Designing a nanobody against RNA polymerase subunit G

The target was DNA-directed RNA polymerase subunit G from Fervidicoccus.

Target sequence: MTMTSLKFENLEISKISPSIIPSVFESIARSPAGLEVTFEFHAKMQLSYKEGEKLSLSISSQRLEPSGPSSLCGKATLYSIKQKEGKLIYLFSAGGLILRLSSPSQLEGLEVSTDYYFCIDMV

Starting nanobody, numbered sequentially along the chain: QVQLQESGGGLVQAGGSLRLSCAVSGITFSGLILYWYRQAPGKQRELVAIISQYDFYSYADSAKGRFTISRDNTKNTVYLQMDNLKPEDTAVYYCNADRDSGSYWGQGTQVTVSS

Co-folded model of the target and the binder:
């Protein structure tokens, strides 16, 4: 059994826009290290995300507790890892919504067809 | 008719735990966004926790680290596990269900935390 615990800091929201799914928004956030996180969330989750705000993302094999305000937590399945233009693209499905990580390097401890817990918190 | 029935409230000493349940009937449960709110005497009703139809969840600051929201689509029930209870958690707790065209409320369950 593999225990996984990853944390990504200083993700700045660069864009929030409506998704093709009604009442769902898509957020894109980037770290200075080149990690890009794209995630969808329902408009009625009462979150205060806006462009320029900083987020952290935690991914774990164990259920997580939020560590900051306007938290968004859930469970996601990593269903694919793809390589494109020198980056590794980690594709998670969270109840049919997207969580996607574009990383310049391999992220340790993530396995395809495996469920993970995540929390996104404002800093 | 849409019905939300809370249960699991009661009197508990500080540091104790309670598990609230809200059974939902008369509407398709799996598409609902589910909320727990609470209202203490003399105070405005406040959000405690949210769980979406996608099983994403979020908490108000006062609940973080102590409360856990969950749902069971096979039992049409949403839960609030409350641990390390404090006297300031004393309130009537309401479950609330939201869909595109309507918002539905239970009648509430009293939680009283004694010191």

Every structure and binding effect described here was predicted by computation rather than measured.

The first candidate, carrying D55R and S58H in the nanobody's CDR2, was expected to be a much weaker binder than the starting template. D55 had only grazed target C73 and G74, while S58 had hydrogen-bonded to the backbone of target S71. The candidate could not be placed reliably, and neither mutation could be blamed alone.

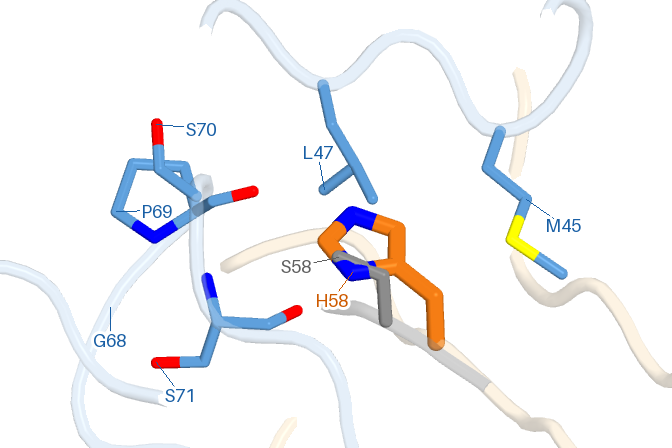
S58H is shown near target S70 and S71, with the old side chain gray, the new one orange and target residues blue. The close-ups each come from a single predicted structure, whose polar contacts are dashed; the text counts only contacts that most of the models share.

F56R with Y57R also gave a far weaker predicted binder, with no dependable pose. F56 had rested against target L72, A94, L97 and F118, and Y57 against target R63, C73 and G74. Arginines plausibly suited neither that hydrophobic patch nor the neighboring positive charge.

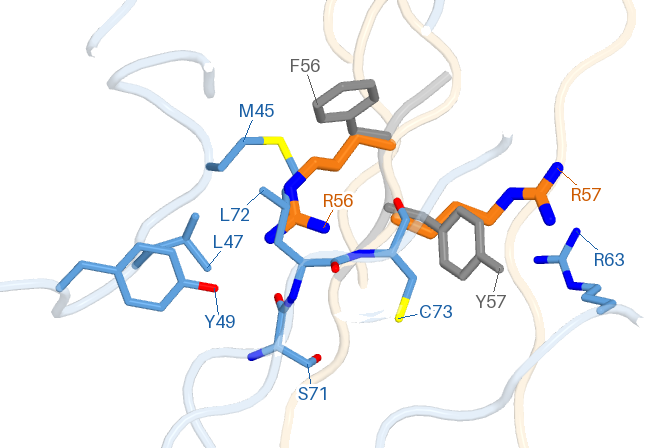
F56R and Y57R are laid onto the template's pose beside target R63, L72 and C73.

Q53A, also in CDR2, was expected to make a much weaker binder. Q53 had merely brushed target H42, and the candidate's placement was uncertain, so the contacts did not explain the loss.

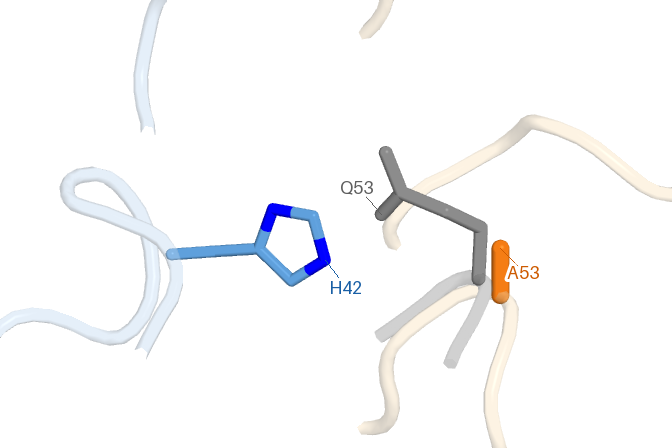
Q53A is shown beside target H42.

Y35I in CDR1 left predicted binding about the same, and the template stayed. The hydrogen bond from Y35 to the target K44 backbone disappeared, as did that from framework Y37 to target Q46. New contacts, of F56 with target M45 and Y59 with target R63, may have compensated.

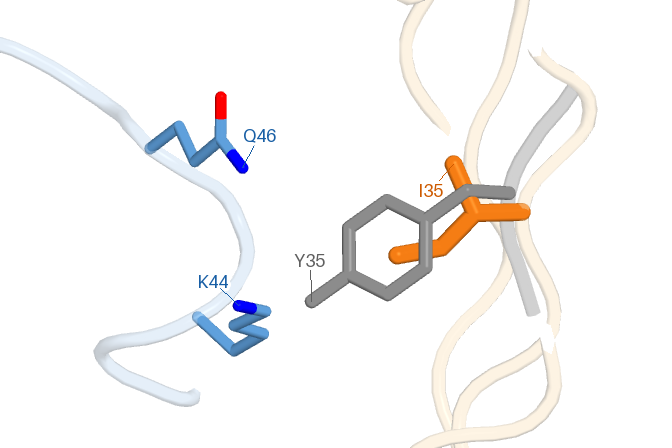
Y35I is shown with target K44 and Q46.

Combining Y35H with R99Y in CDR3 produced a weaker predicted binder whose pose was unresolved. R99 had scarcely reached target K44. Since Y35I had been tolerated, losing the Y35 hydrogen bond seemed an insufficient explanation.

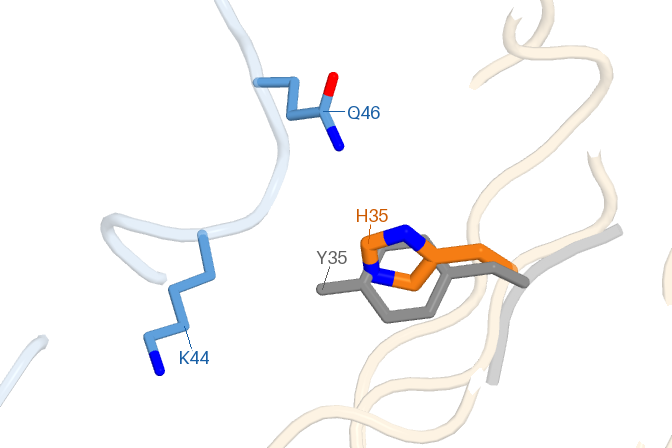
Y35H is shown with target K44 and Q46.

The candidate with S52D and Y57W was expected to be a stronger binder and became the template. D52 settled against target M45, which serine had hardly reached. W57 kept the tyrosine's packing and its backbone hydrogen bond with target C73, and added target Y117. The larger ring probably covered more surface, although either mutation could have supplied the gain.

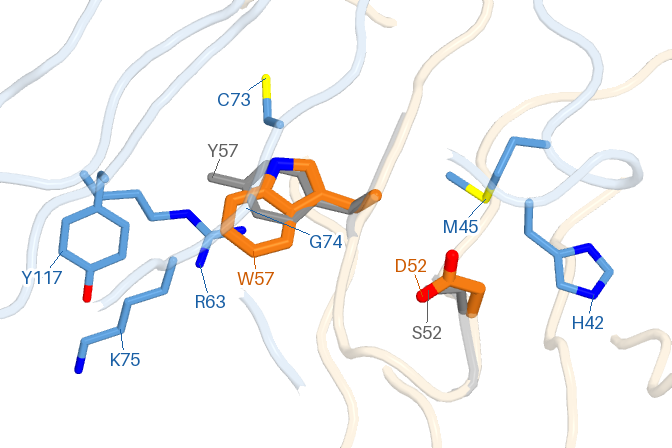
Y57W and S52D are shown with target M45, R63, C73 and Y117.

Adding I33F, F56Q and S58R yielded a stronger predicted binder, and all three were carried forward. In CDR1, F33 retained target H42 and K44 and reached M45. Q56 gave up target L97 but still lay against L72, A94 and F118, and hydrogen-bonded to the target E40 backbone. R58 exchanged serine's bond to target S71 for one to the M45 backbone, while packing against M45 and L47. Nanobody D55 also gained a backbone bond with target K75. Long polar side chains can pack with their stems and bond with their tips, which may have helped, but no mutation was isolated.

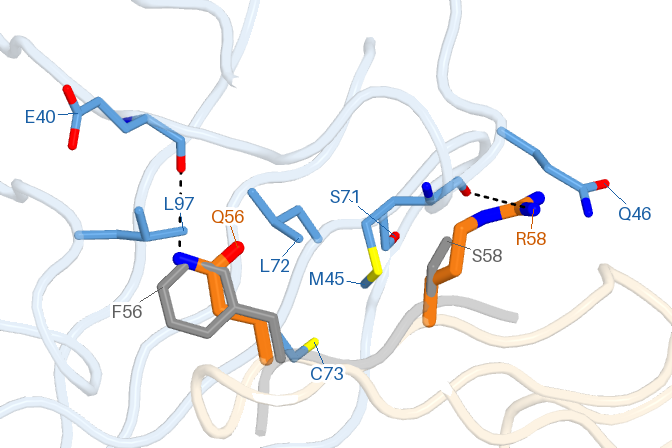
F56Q and S58R are shown with target E40, M45, S71 and L72.

With Y59W and R99Y, the nanobody was expected to be a far weaker binder than this new template. W59 still met target P66 but lacked the hydrogen bond that Y59 now made to target R63, while position 99 stayed marginal. That lost bond was a plausible cause, though R99Y had appeared in an earlier unfavorable pair too.

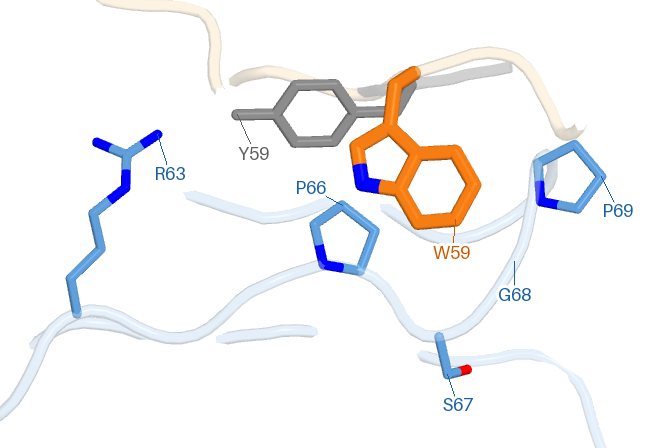
Y59W is shown near target R63 and P66.

Q53P was expected to give a stronger binder and entered the template. Neither residue held a steady target contact. Proline restricts the backbone and may have steadied CDR2 in a useful shape, something alanine, tried on the starting design, would not do in the same way.

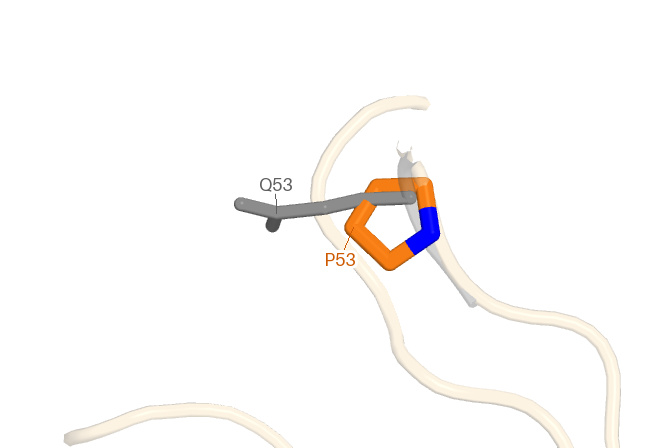
Q53P is shown with no target residue close enough to draw.

A weaker binder was predicted for Y54N. Tyrosine had leaned on target L97; asparagine kept that contact and added packing and a backbone hydrogen bond at target G95. The new bond apparently did not repay the loss of the aromatic ring.

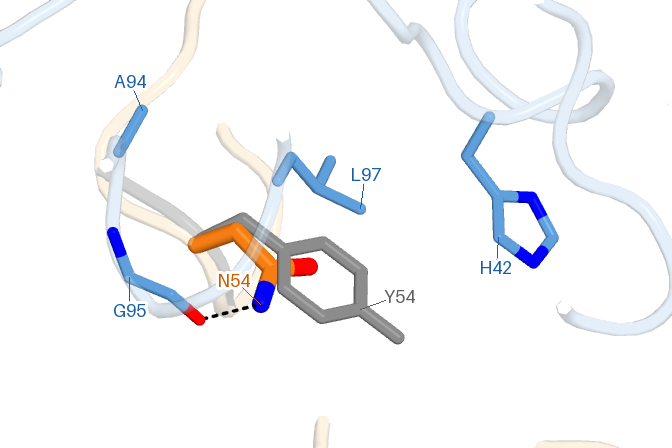
Y54N is shown with target G95 and L97.

Together, D55Y, Q56I and R58Y were expected to make a much weaker binder. No reliable pose emerged. The mutations removed side chains that had bonded to the backbone at target E40 (from Q56) and at target M45 and Q46 (from R58), which may have contributed.

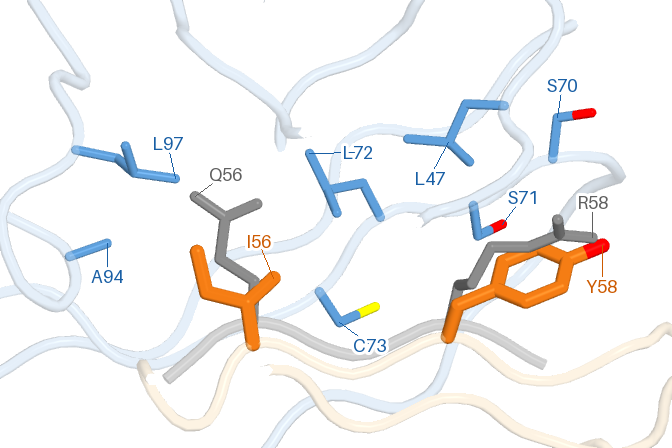
Q56I and R58Y are shown near target L47, L72 and A94.

R58I alone was expected to bind about as well as the template and was not kept. Isoleucine packed against target L47 and L72 in place of arginine's backbone bonds, and nanobody Y35 and Y37 lost their hydrogen bonds too. Hydrophobic packing seemed able to offset these polar contacts.

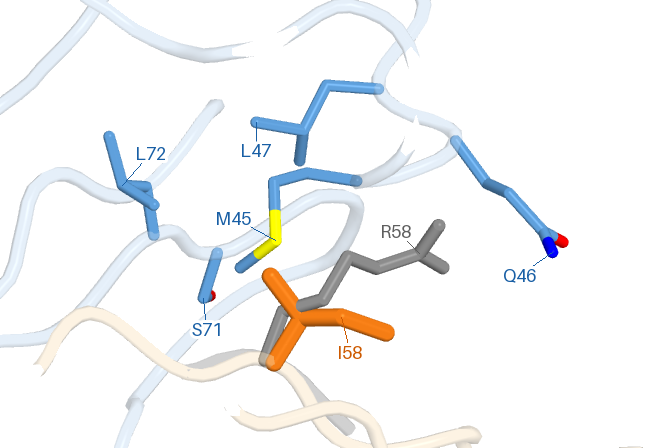
R58I is shown with target M45, Q46, L47 and L72.

The pair F33R and Y35F gave a weaker predicted binder. R33 kept contact with target H42 and K44 and hydrogen-bonded to H42, but F35, lacking the hydroxyl, lost the bond to target K44. Nanobody Q56 also slipped off target A94 and F118. A positive charge beside target K44 may have been unfavorable.

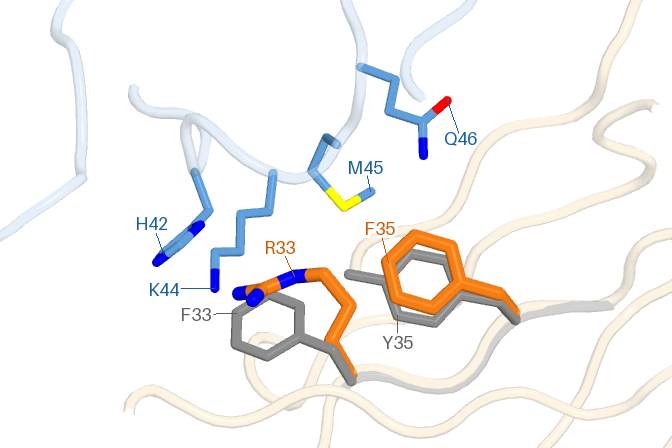
F33R and Y35F are shown with target H42, K44 and Q46.

A candidate bearing D52K, Q56F and R99W was expected to be a weaker binder. K52 lost target M45, and W99 found no steady partner. F56 covered the hydrophobic patch more widely but could not bond to target E40. The extra packing apparently fell short, though the mutations' effects could not be separated.

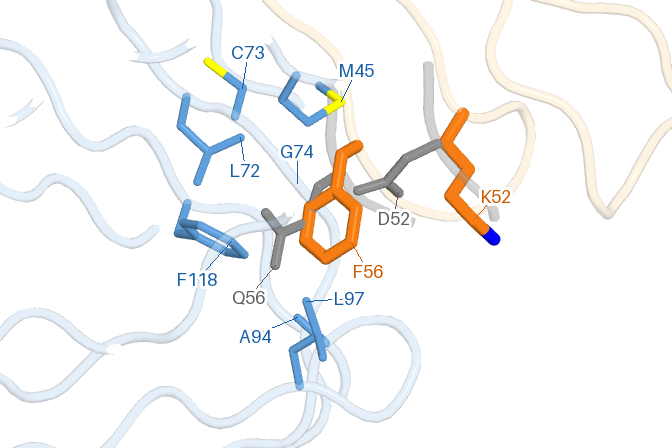
Q56F and D52K are shown with target M45, L72, L97 and F118.

For F33L, the prediction was a weaker binder. Leucine still touched target H42 and K44, yet D55 lost its bond to target K75, and Q56 its contacts with target E40 and A94. The phenyl ring may have helped seat the nanobody so that CDR2 lined up.

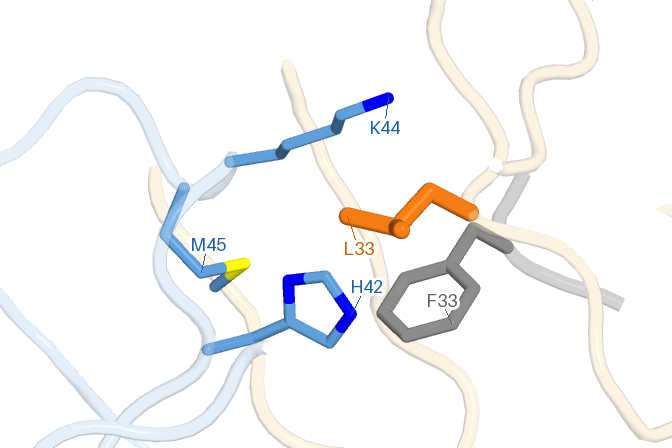
F33L is shown with target H42, K44 and M45.

R58Y, Y59E and R99M were expected to produce a far weaker binder. E59 formed a salt bridge with target R63, but Y58 lay against target L47 and S70 without arginine's backbone bonds. M99 remained peripheral. Nanobody Y35 and Y37 lost their hydrogen bonds, and D98 its packing against target K44. The new charge pair evidently could not rescue the combination.

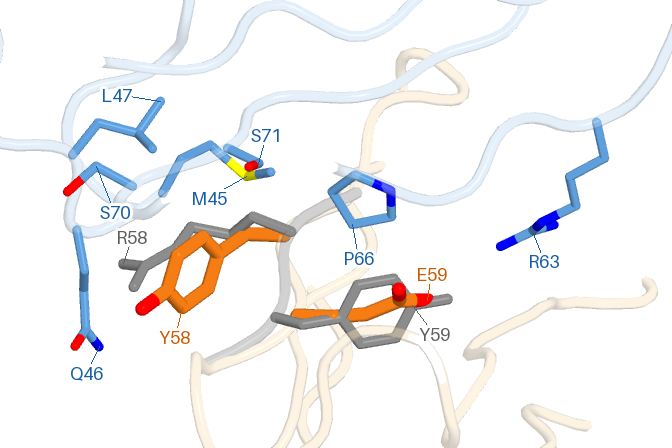
R58Y and Y59E are shown with target L47, R63 and S70.

F33Y with I50F made a much weaker predicted binder. Y33 added a hydrogen bond to target H42, while position 50 shifted from target M45 and Q46 to K44 and M45. Nanobody Y35 and Y37 lost their bonds, and Q56 left target A94. Because the same bonds had been lost harmlessly before, crowding by the larger side chains was a possible further cause.

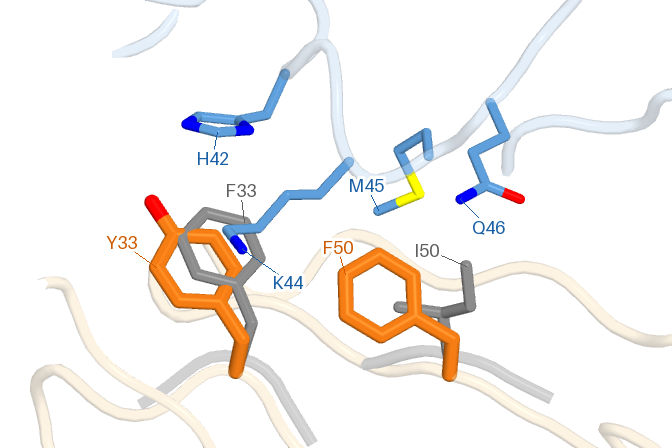
F33Y and I50F are shown with target H42, K44, M45 and Q46.

The best design carried I33F, S52D, Q53P, F56Q, Y57W and S58R. It was expected to be a far stronger binder than the start, and its interface was modelled with confidence.

Final sequence: QVQLQESGGGLVQAGGSLRLSCAVSGITFSGLFLYWYRQAPGKQRELVAIIDPYDQWRYADSAKGRFTISRDNTKNTVYLQMDNLKPEDTAVYYCNADRDSGSYWGQGTQVTVSS

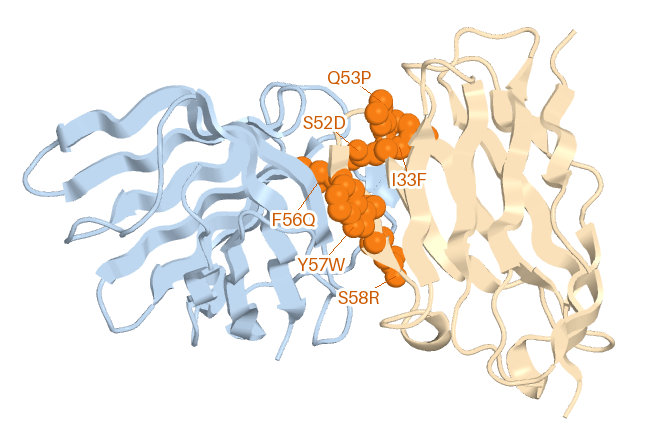
The final complex is shown with the target pale blue, the nanobody pale orange and the side chains that differ from the start as orange spheres.

The predictions favored an interface carried mainly by CDR2, with the backbones of D55 and W57 paired to target K75 and C73. They favored aromatic rings at nanobody positions 54 and 57, proline at 53, aspartate at 52 against target M45, and a tyrosine at 59 able to bond to target R63. At 56 and 58 they favored glutamine and arginine, which both packed and bonded to target backbone, although isoleucine served about equally at 58. Support for the choices at 52, 56, 57 and 59 came only from combined mutations.

Around target H42 to Q46, the predictions favored nanobody F33 and I50, accompanied by hydrogen bonds from Y35 and Y37 and a salt bridge from D98 to target K44. They disfavored leucine at 33, alanine at 53 and asparagine at 54, along with combinations that put arginines at 56 and 57, rings at 58 or extra bulk at 33 and 50. An added hydrogen bond was not enough to improve predicted binding when it came at the expense of the surrounding fit.